# Reading a Fic/DOC protein surface with a nanobody

A helical glutamate keeps company with several tyrosines on our target, a Fic/DOC family protein from Haemophilus. Our binder was a 117-residue nanobody. Every structure and binding effect here, however believable, was computed rather than measured.

The target: MREDYQLFETQIFNKYFYPNNTLKNKLSIQDKSKLLQYEDMIVSLKMPTRPKLQSFSLQEIQLLHYHLFNEIYEWAGKIRDYQTMRGKNAIFCAPKYIYSYYNKTITKRLENLIFPIKENFIYQAAYFINEFNVIHPFLDGNGRITRLFLQDLVEKNGNSIDLTKVNKDSWYMAMAHGFDTDLSLLEREIESLII

The starting nanobody: QVQLAESGGGLVQPGGSLRLSCSASGGISLRHFDGWYRQAPGKQRELVASIEPLAGGKTNYADSVKGRFTISRDNVEKRVYLEMNNLKPEDTAVYYCNAETPMGEYWGQGTQVTVSS

In silico complex, binder last:
Amino acid sequence: MREDYQLFETQIFNKYFYPNNTLKNKLSIQDKSKLLQYEDMIVSLKMPTRPKLQSFSLQEIQLLHYHLFNEIYEWAGKIRDYQTMRGKNAIFCAPKYIYSYYNKTITKRLENLIFPIKENFIYQAAYFINEFNVIHPFLDGNGRITRLFLQDLVEKNGNSIDLTKVNKDSWYMAMAHGFDTDLSLLEREIESLII
Amino acid sequence: QVQLAESGGGLVQPGGSLRLSCSASGGISLRHFDGWYRQAPGKQRELVASIEPLAGGKTNYADSVKGRFTISRDNVEKRVYLEMNNLKPEDTAVYYCNAETPMGEYWGQGTQVTVSS
Repeated sequence: MREDYQLFETQIFNKYFYPNNTLKNKLSIQDKSKLLQYEDMIVSLKMPTRPKLQSFSLQEIQLLHYHLFNEIYEWAGKIRDYQTMRGKNAIFCAPKYIYSYYNKTITKRLENLIFPIKENFIYQAAYFINEFNVIHPFLDGNGRITRLFLQDLVEKNGNSIDLTKVNKDSWYMAMAHGFDTDLSLLEREIESLII
Repeated sequence: QVQLAESGGGLVQPGGSLRLSCSASGGISLRHFDGWYRQAPGKQRELVASIEPLAGGKTNYADSVKGRFTISRDNVEKRVYLEMNNLKPEDTAVYYCNAETPMGEYWGQGTQVTVSS
């Protein structure tokens, strides 16, 4: 599921996109619809052999993104070095703080939790994927990485999750509210997906 | 430009109350507010109260203010508050809010609280 569009400075846009707003890619595909079809096909072929997140380190996240996207994009697995935002008001993490902010809000917090988490796991899961969304470490593909992060976190807690039941519209609403500091919708989304 | 702004300080008599507010400008939210700090003349800056990020967050207080001060967050208005009751002369200080955010760590300019007869 593709992320919402992001705003870019002209120089960054020209580096990564064809003029028609299609991502530059290793296949030289300039038709956006065709690119998305090939991307979905390739990602589906790569999914069964994807690395599973164990420590949830940023390095593991980079390897996962690289595994899924390296045949399509030159920037696969690379942390962005430019500022970006979603729409007018959702400013993502500043690139020079991505590593330190990830360490504080995800790595260190996970180290202080004892699995299985019994009482507030849904809140913790919503917190982590919300913080991952705020960090937004890649040019694109962040949404798919977020859902795999959630899947592996749920499995670490001894549960199962059915991501095929994600409703695109309710998920985007929940993530937008979480970005604005209200996790309640995201908690409900996650709870409904756990088997 | 990202800035934290404190408001609500002032002069109050012992036993009085004040409410401090912290807000952010420049497109960041206070989702990552770390705490309220204070610095009295000639003393080190000290943590007064903290609240964990996002709804449902745990609060912590310095022993010297426990039971008198209350930290809270309004996620709709995107503000963090410090309610200060039963103020004492030793609470006189410049009060600062601090946030570690995805854009960096920020401190406000401070708001003076003076408790005097």

We number each chain sequentially, without an antibody scheme. That glutamate, target Glu131, began in a salt bridge with binder Arg31 of CDR1. CDR2 rested on target Tyr127, Thr181 and Leu183, while CDR3 reached target Ala94, Tyr101 and Lys104. Each trial put substitutions into the template, the best nanobody so far, and was compared with it.

## Trial 1

In CDR3, p.Glu100Trp + p.Thr101Ile + p.Pro102Trp was predicted to diminish binding. Binder Glu100 had paired with target Lys104, and binder Pro102 had nestled against target Cys93, Tyr101 and Val134. No reliable pose emerged, so we can only suspect lost charge or excess bulk. The template stayed.

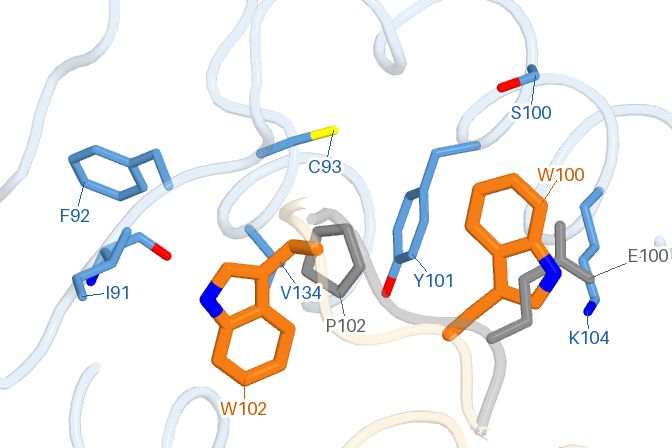
Here are p.Pro102Trp + p.Glu100Trp near target Tyr101 and Lys104, with old side chains gray, new ones orange and target residues blue. Dashes in these pictures mark polar contacts in a single prediction; the discussion ignores those that don't recur across predictions.

## Trial 2

The CDR3 pair p.Pro102Leu + p.Met103Gln was predicted to boost binding and became the template. Leucine preserved proline's nonpolar contacts and its backbone hydrogen bond to target Ala94. Glutamine gave up methionine's contact with target Gln83 but hydrogen-bonded to the target Phe92 backbone. Binder Arg31 and Phe33 also gained packing, so credit cannot be assigned.

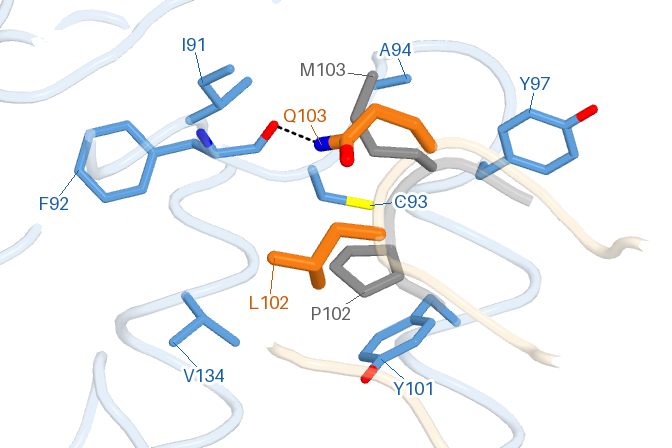
We see p.Pro102Leu + p.Met103Gln beside target Phe92, Cys93 and Ala94.

## Trial 3

With p.Glu52Gln + p.Glu100Val, the prediction was diminished binding. These CDR2 and CDR3 glutamates had formed salt bridges with target Arg109 and Lys104, respectively. Both bridges vanished and the pose shifted, suggesting that the charges helped position the nanobody. We kept both glutamates.

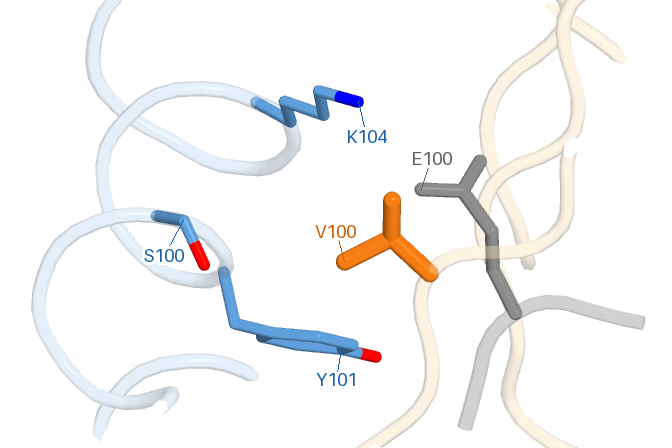
This view shows p.Glu100Val near target Lys104.

## Trial 4

In CDR2, p.Leu54Tyr + p.Lys58Tyr was predicted to boost binding. Binder Tyr54 retained leucine's packing on target Tyr127, Thr181 and Leu183, and added hydrogen bonds to target Asn130 and Glu131. A ring tipped with a hydroxyl can do both jobs. Binder Tyr58 replaced an unengaged lysine, meeting target Tyr123 and hydrogen-bonding to target Asn120. Both tyrosines entered the template.

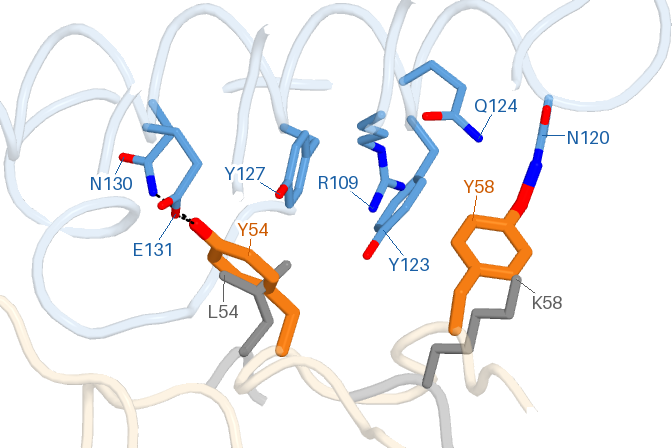
Target Tyr123, Tyr127 and Glu131 accompany p.Leu54Tyr + p.Lys58Tyr.

## Trial 5

Next, p.Tyr54Val + p.Leu102Ile was predicted to diminish binding and was set aside. In CDR3, isoleucine kept leucine's contacts and added target Phe92. In CDR2, valine still touched target Tyr127 and Leu183 but could not supply tyrosine's hydrogen bonds, which may have been the larger cost.

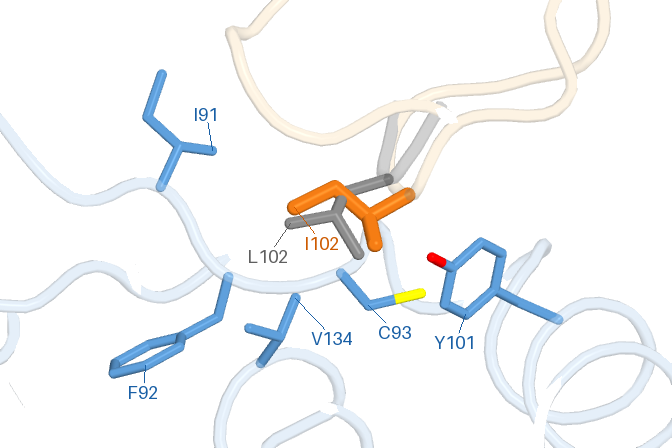
Here p.Leu102Ile appears with target Phe92, Tyr101 and Val134.

## Trial 6

For p.Tyr54Gly + p.Tyr58Trp, sharply diminished binding was predicted. Glycine, lacking a side chain, only grazed target Thr181 and Leu183. Tryptophan lay against target Asn120 and Tyr123 without the former hydrogen bond. CDR2 had surrendered both packing and polar contacts, and the template stood.

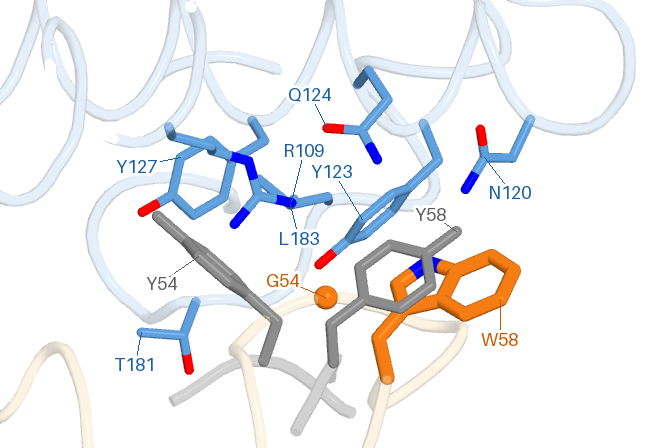
We see p.Tyr54Gly + p.Tyr58Trp with target Asn120, Tyr123 and Tyr127.

## Trial 7

Combining p.Phe33Leu + p.Tyr54Glu was predicted to diminish binding greatly. Binder Phe33, in CDR1, had packed against target Tyr101, Thr105, Tyr127 and Glu131. The discarded variant had no trustworthy pose. Removing two rings and bringing an acid toward target Glu131 are plausible causes.

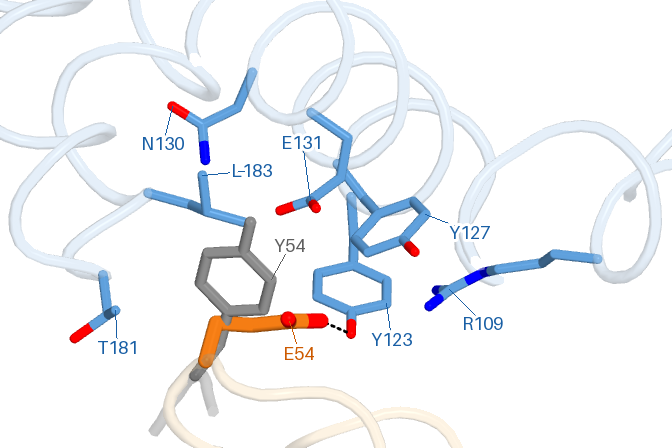
This is p.Tyr54Glu near target Asn130 and Glu131.

## Trial 8

One substitution per CDR, p.His32Arg + p.Ala55Gly + p.Thr101Asp, was predicted to leave binding essentially unchanged. Binder His32 had by now no lasting contact, whereas arginine reached target Glu131, Val134 and the Phe179 backbone. The other two positions remained peripheral. The new salt bridge came with no net benefit, for reasons the contacts leave open, and the template stayed.

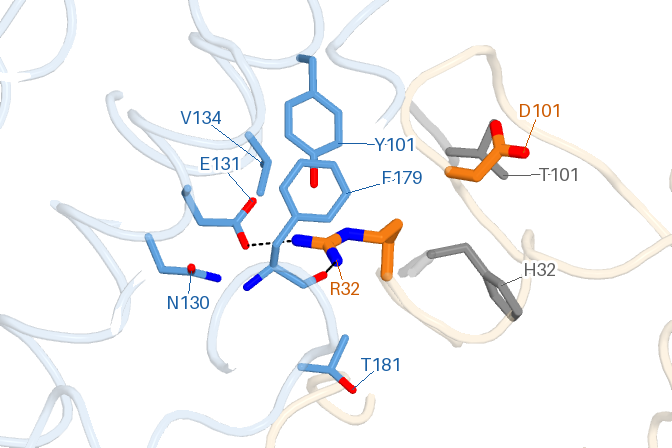
Target Tyr101, Glu131 and Phe179 are drawn with p.His32Arg + p.Thr101Asp.

## Trial 9

The set p.Tyr58His + p.Leu102Trp + p.Gln103Leu was predicted to diminish binding. Tryptophan extended leucine's reach to target Ile91, Phe92 and Phe179. However, histidine lost tyrosine's hold on target Asn120 and Tyr123, and binder Leu103 traded the hydrogen bond to target Phe92 for packing on target Ile91. None was retained.

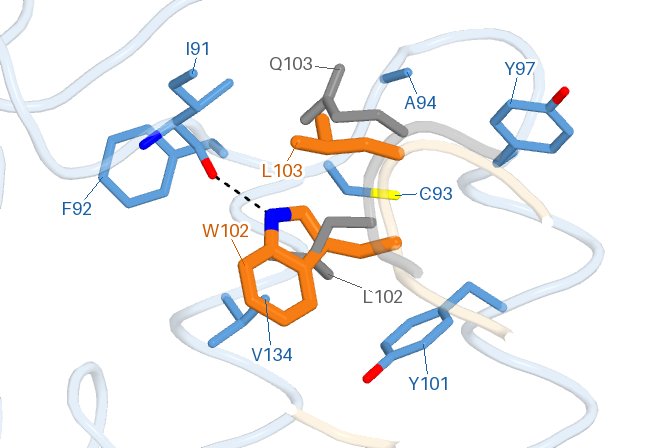
Here are p.Leu102Trp + p.Gln103Leu beside target Ile91 and Phe92.

## Trial 10

Alone, p.Leu102Phe was predicted to diminish binding severely. Phenylalanine kept all of leucine's partners and added target Phe92, so the contacts do not explain the loss. Perhaps a rigid ring fitted this patch less comfortably than leucine, which we kept.

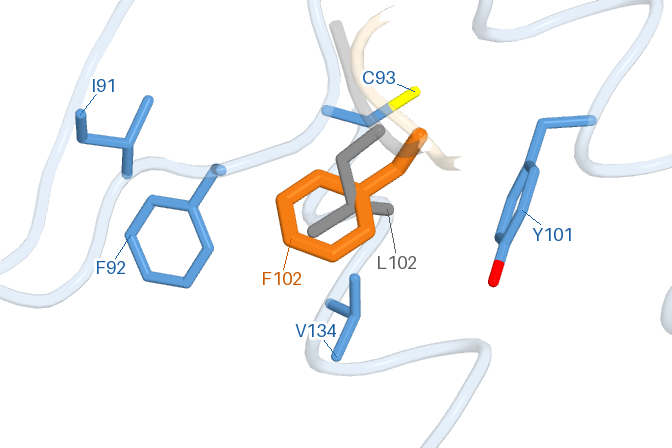
This view places p.Leu102Phe among target Phe92, Cys93, Tyr101 and Val134.

## Trial 11

Under p.Phe33Tyr + p.Tyr54His + p.Tyr58Arg, predicted binding diminished. Binder Tyr33 gained hydrogen bonds to target Tyr127 and Glu131 but left target Tyr101. Binder His54 held the bond to target Asn130 and lost the one to Glu131. Binder Arg58 came close to target Arg109, a likely repulsion. The template was unchanged.

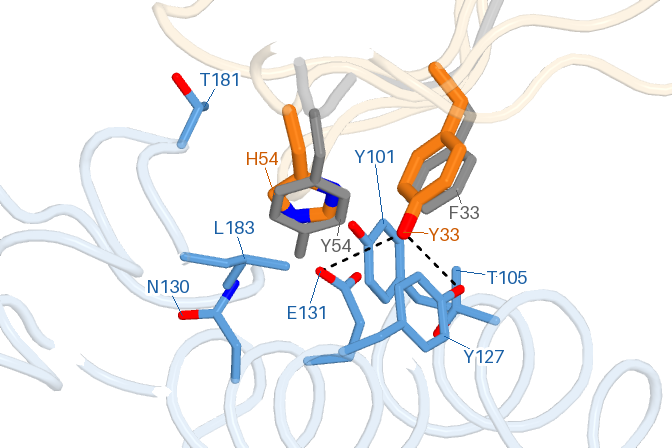
We see p.Tyr54His + p.Phe33Tyr around target Tyr127 and Glu131.

## Trial 12

Two prolines, p.Phe33Pro + p.Tyr54Pro, were predicted to diminish binding substantially. Binder Pro33 made no stable contact, and Pro54 merely brushed target Thr181. Both rings that had covered target Tyr127 were gone, and proline may also have constrained the loops. Neither went forward.

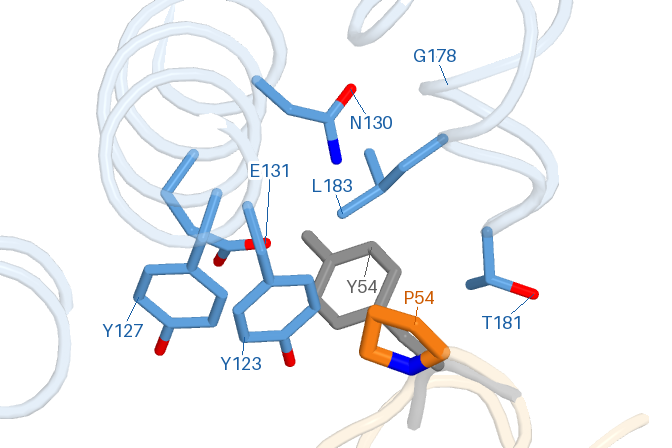
Target Tyr127 and Thr181 appear with p.Tyr54Pro.

## Trial 13

Back in CDR3, p.Glu100Asp + p.Gly104Met was predicted to diminish binding markedly and was dropped. Aspartate preserved the salt bridge to target Lys104 and added a hydrogen bond to target Tyr97, which methionine, like glycine, only skimmed. The contacts offer no explanation, though a shorter acid or the loss of glycine's flexibility could have strained the loop.

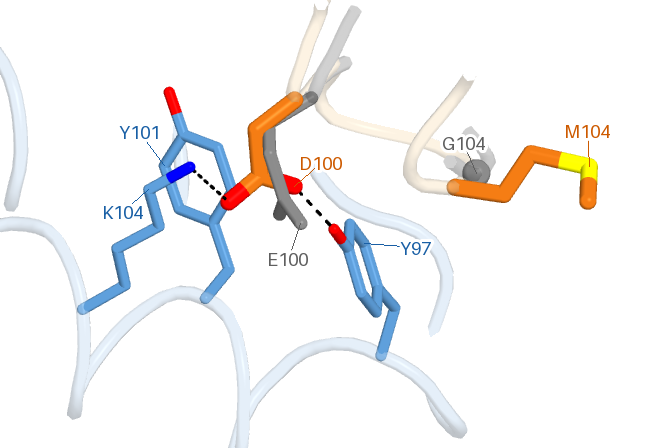
Here p.Glu100Asp + p.Gly104Met is shown with target Tyr97 and Lys104.

## Trial 14

Diminished binding was the prediction for p.Phe33Trp + p.Tyr54His. Tryptophan kept target Thr105 and Tyr127 but lost Tyr101 and Glu131. Histidine stayed on target Tyr127 and Leu183 without either of tyrosine's hydrogen bonds. Aromatic character alone seemed insufficient, and the template held.

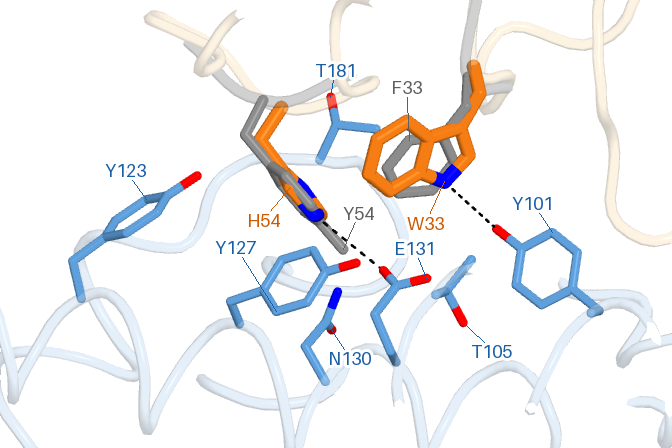
We see p.Tyr54His + p.Phe33Trp near target Thr105 and Tyr127.

## Trial 15

Together, p.Arg31His + p.Glu100Lys + p.Gly104Tyr were predicted to diminish binding steeply. The substitutions removed the residues bridging to target Glu131 and Lys104, and replaced a CDR3 glycine with a bulky ring. No dependable pose resulted, but a lysine facing target Lys104 would plausibly be repelled. We retained the template.

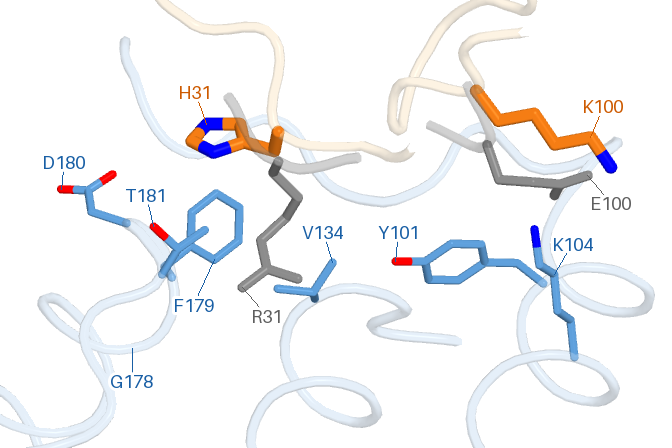
This view shows p.Arg31His + p.Glu100Lys with target Lys104 and Phe179.

## Trial 16

The combination p.His32Arg + p.Asp34Met + p.Gly56Arg was predicted to boost binding and became the template. None of the replaced residues had been steadily engaged, nor was the new methionine. Binder Arg32 hydrogen-bonded to target Tyr101 and took over the Glu131 salt bridge from binder Arg31, which turned toward target Thr181. In CDR2, binder Arg56 lay on target Tyr123 and paired with target Glu187. Since Arg32 had appeared in trial 8 without net gain, Arg56 is a tempting explanation, but it was never tested alone.

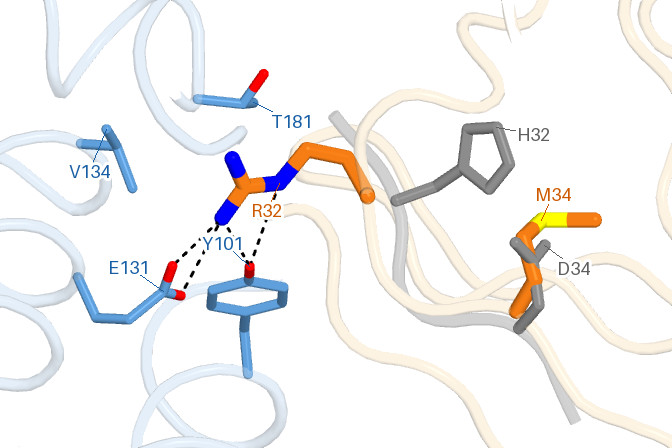
Target Tyr101 and Glu131 are shown with p.His32Arg + p.Asp34Met.

## Trial 17

By itself, p.Arg31Ile was predicted to boost binding and was kept. Arginine had hydrogen-bonded to target Thr181 and the Asp180 backbone, while isoleucine made no persistent contact. Binder Arg32, Glu52 and Pro53 gained packing, although binder Tyr58 left target Asn120 and Tyr123. The benefit was presumably indirect, perhaps from relieving two adjacent positive charges.

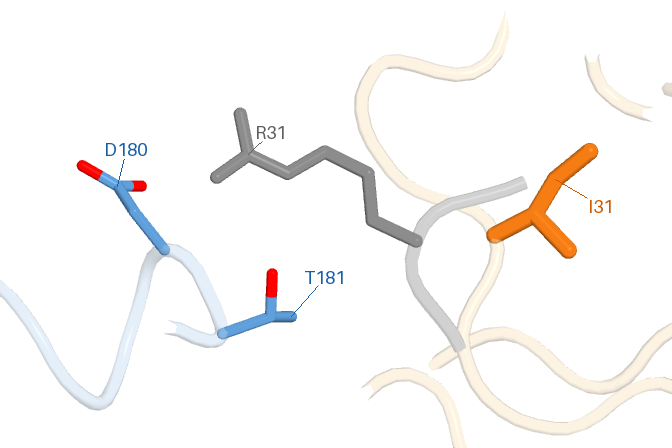
Here is p.Arg31Ile near target Asp180 and Thr181.

## What the target asks of a binder

The best design came from trial 17 and also carried the substitutions of trials 2, 4 and 16. It had a confidently modelled interface and was predicted to bind far better than the starting nanobody.

Its sequence: QVQLAESGGGLVQPGGSLRLSCSASGGISLIRFMGWYRQAPGKQRELVASIEPYARGYTNYADSVKGRFTISRDNVEKRVYLEMNNLKPEDTAVYYCNAETLQGEYWGQGTQVTVSS

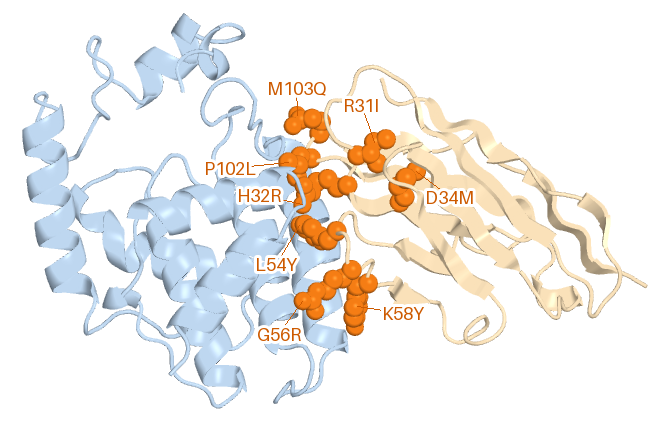
The whole final complex shows the target in pale blue, the binder in pale orange and side chains differing from the start as orange spheres.

The predictions favored an aromatic center, with binder Phe33 and Tyr54 on target Tyr127, and the tyrosine also hydrogen-bonding to target Asn130 and Glu131. In CDR3, they favored binder Leu102 against target Cys93, Tyr101 and Val134, with binder Gln103 bonding to the target Phe92 backbone.

Around these, they favored complementary charges. Binder Arg32 and Arg56 met target Glu131 and Glu187, binder Glu52 met target Arg109, and binder Glu100 and Glu105 met target Lys104. With Arg32 present, isoleucine was preferred to arginine at binder position 31.

The clearest thing to avoid was phenylalanine at binder position 102. Judging only from combined substitutions, the predictions also disfavored replacing binder Phe33, Tyr54 or Glu100, enlarging binder Gly104, and placing positive charges beside target Lys104 or Arg109.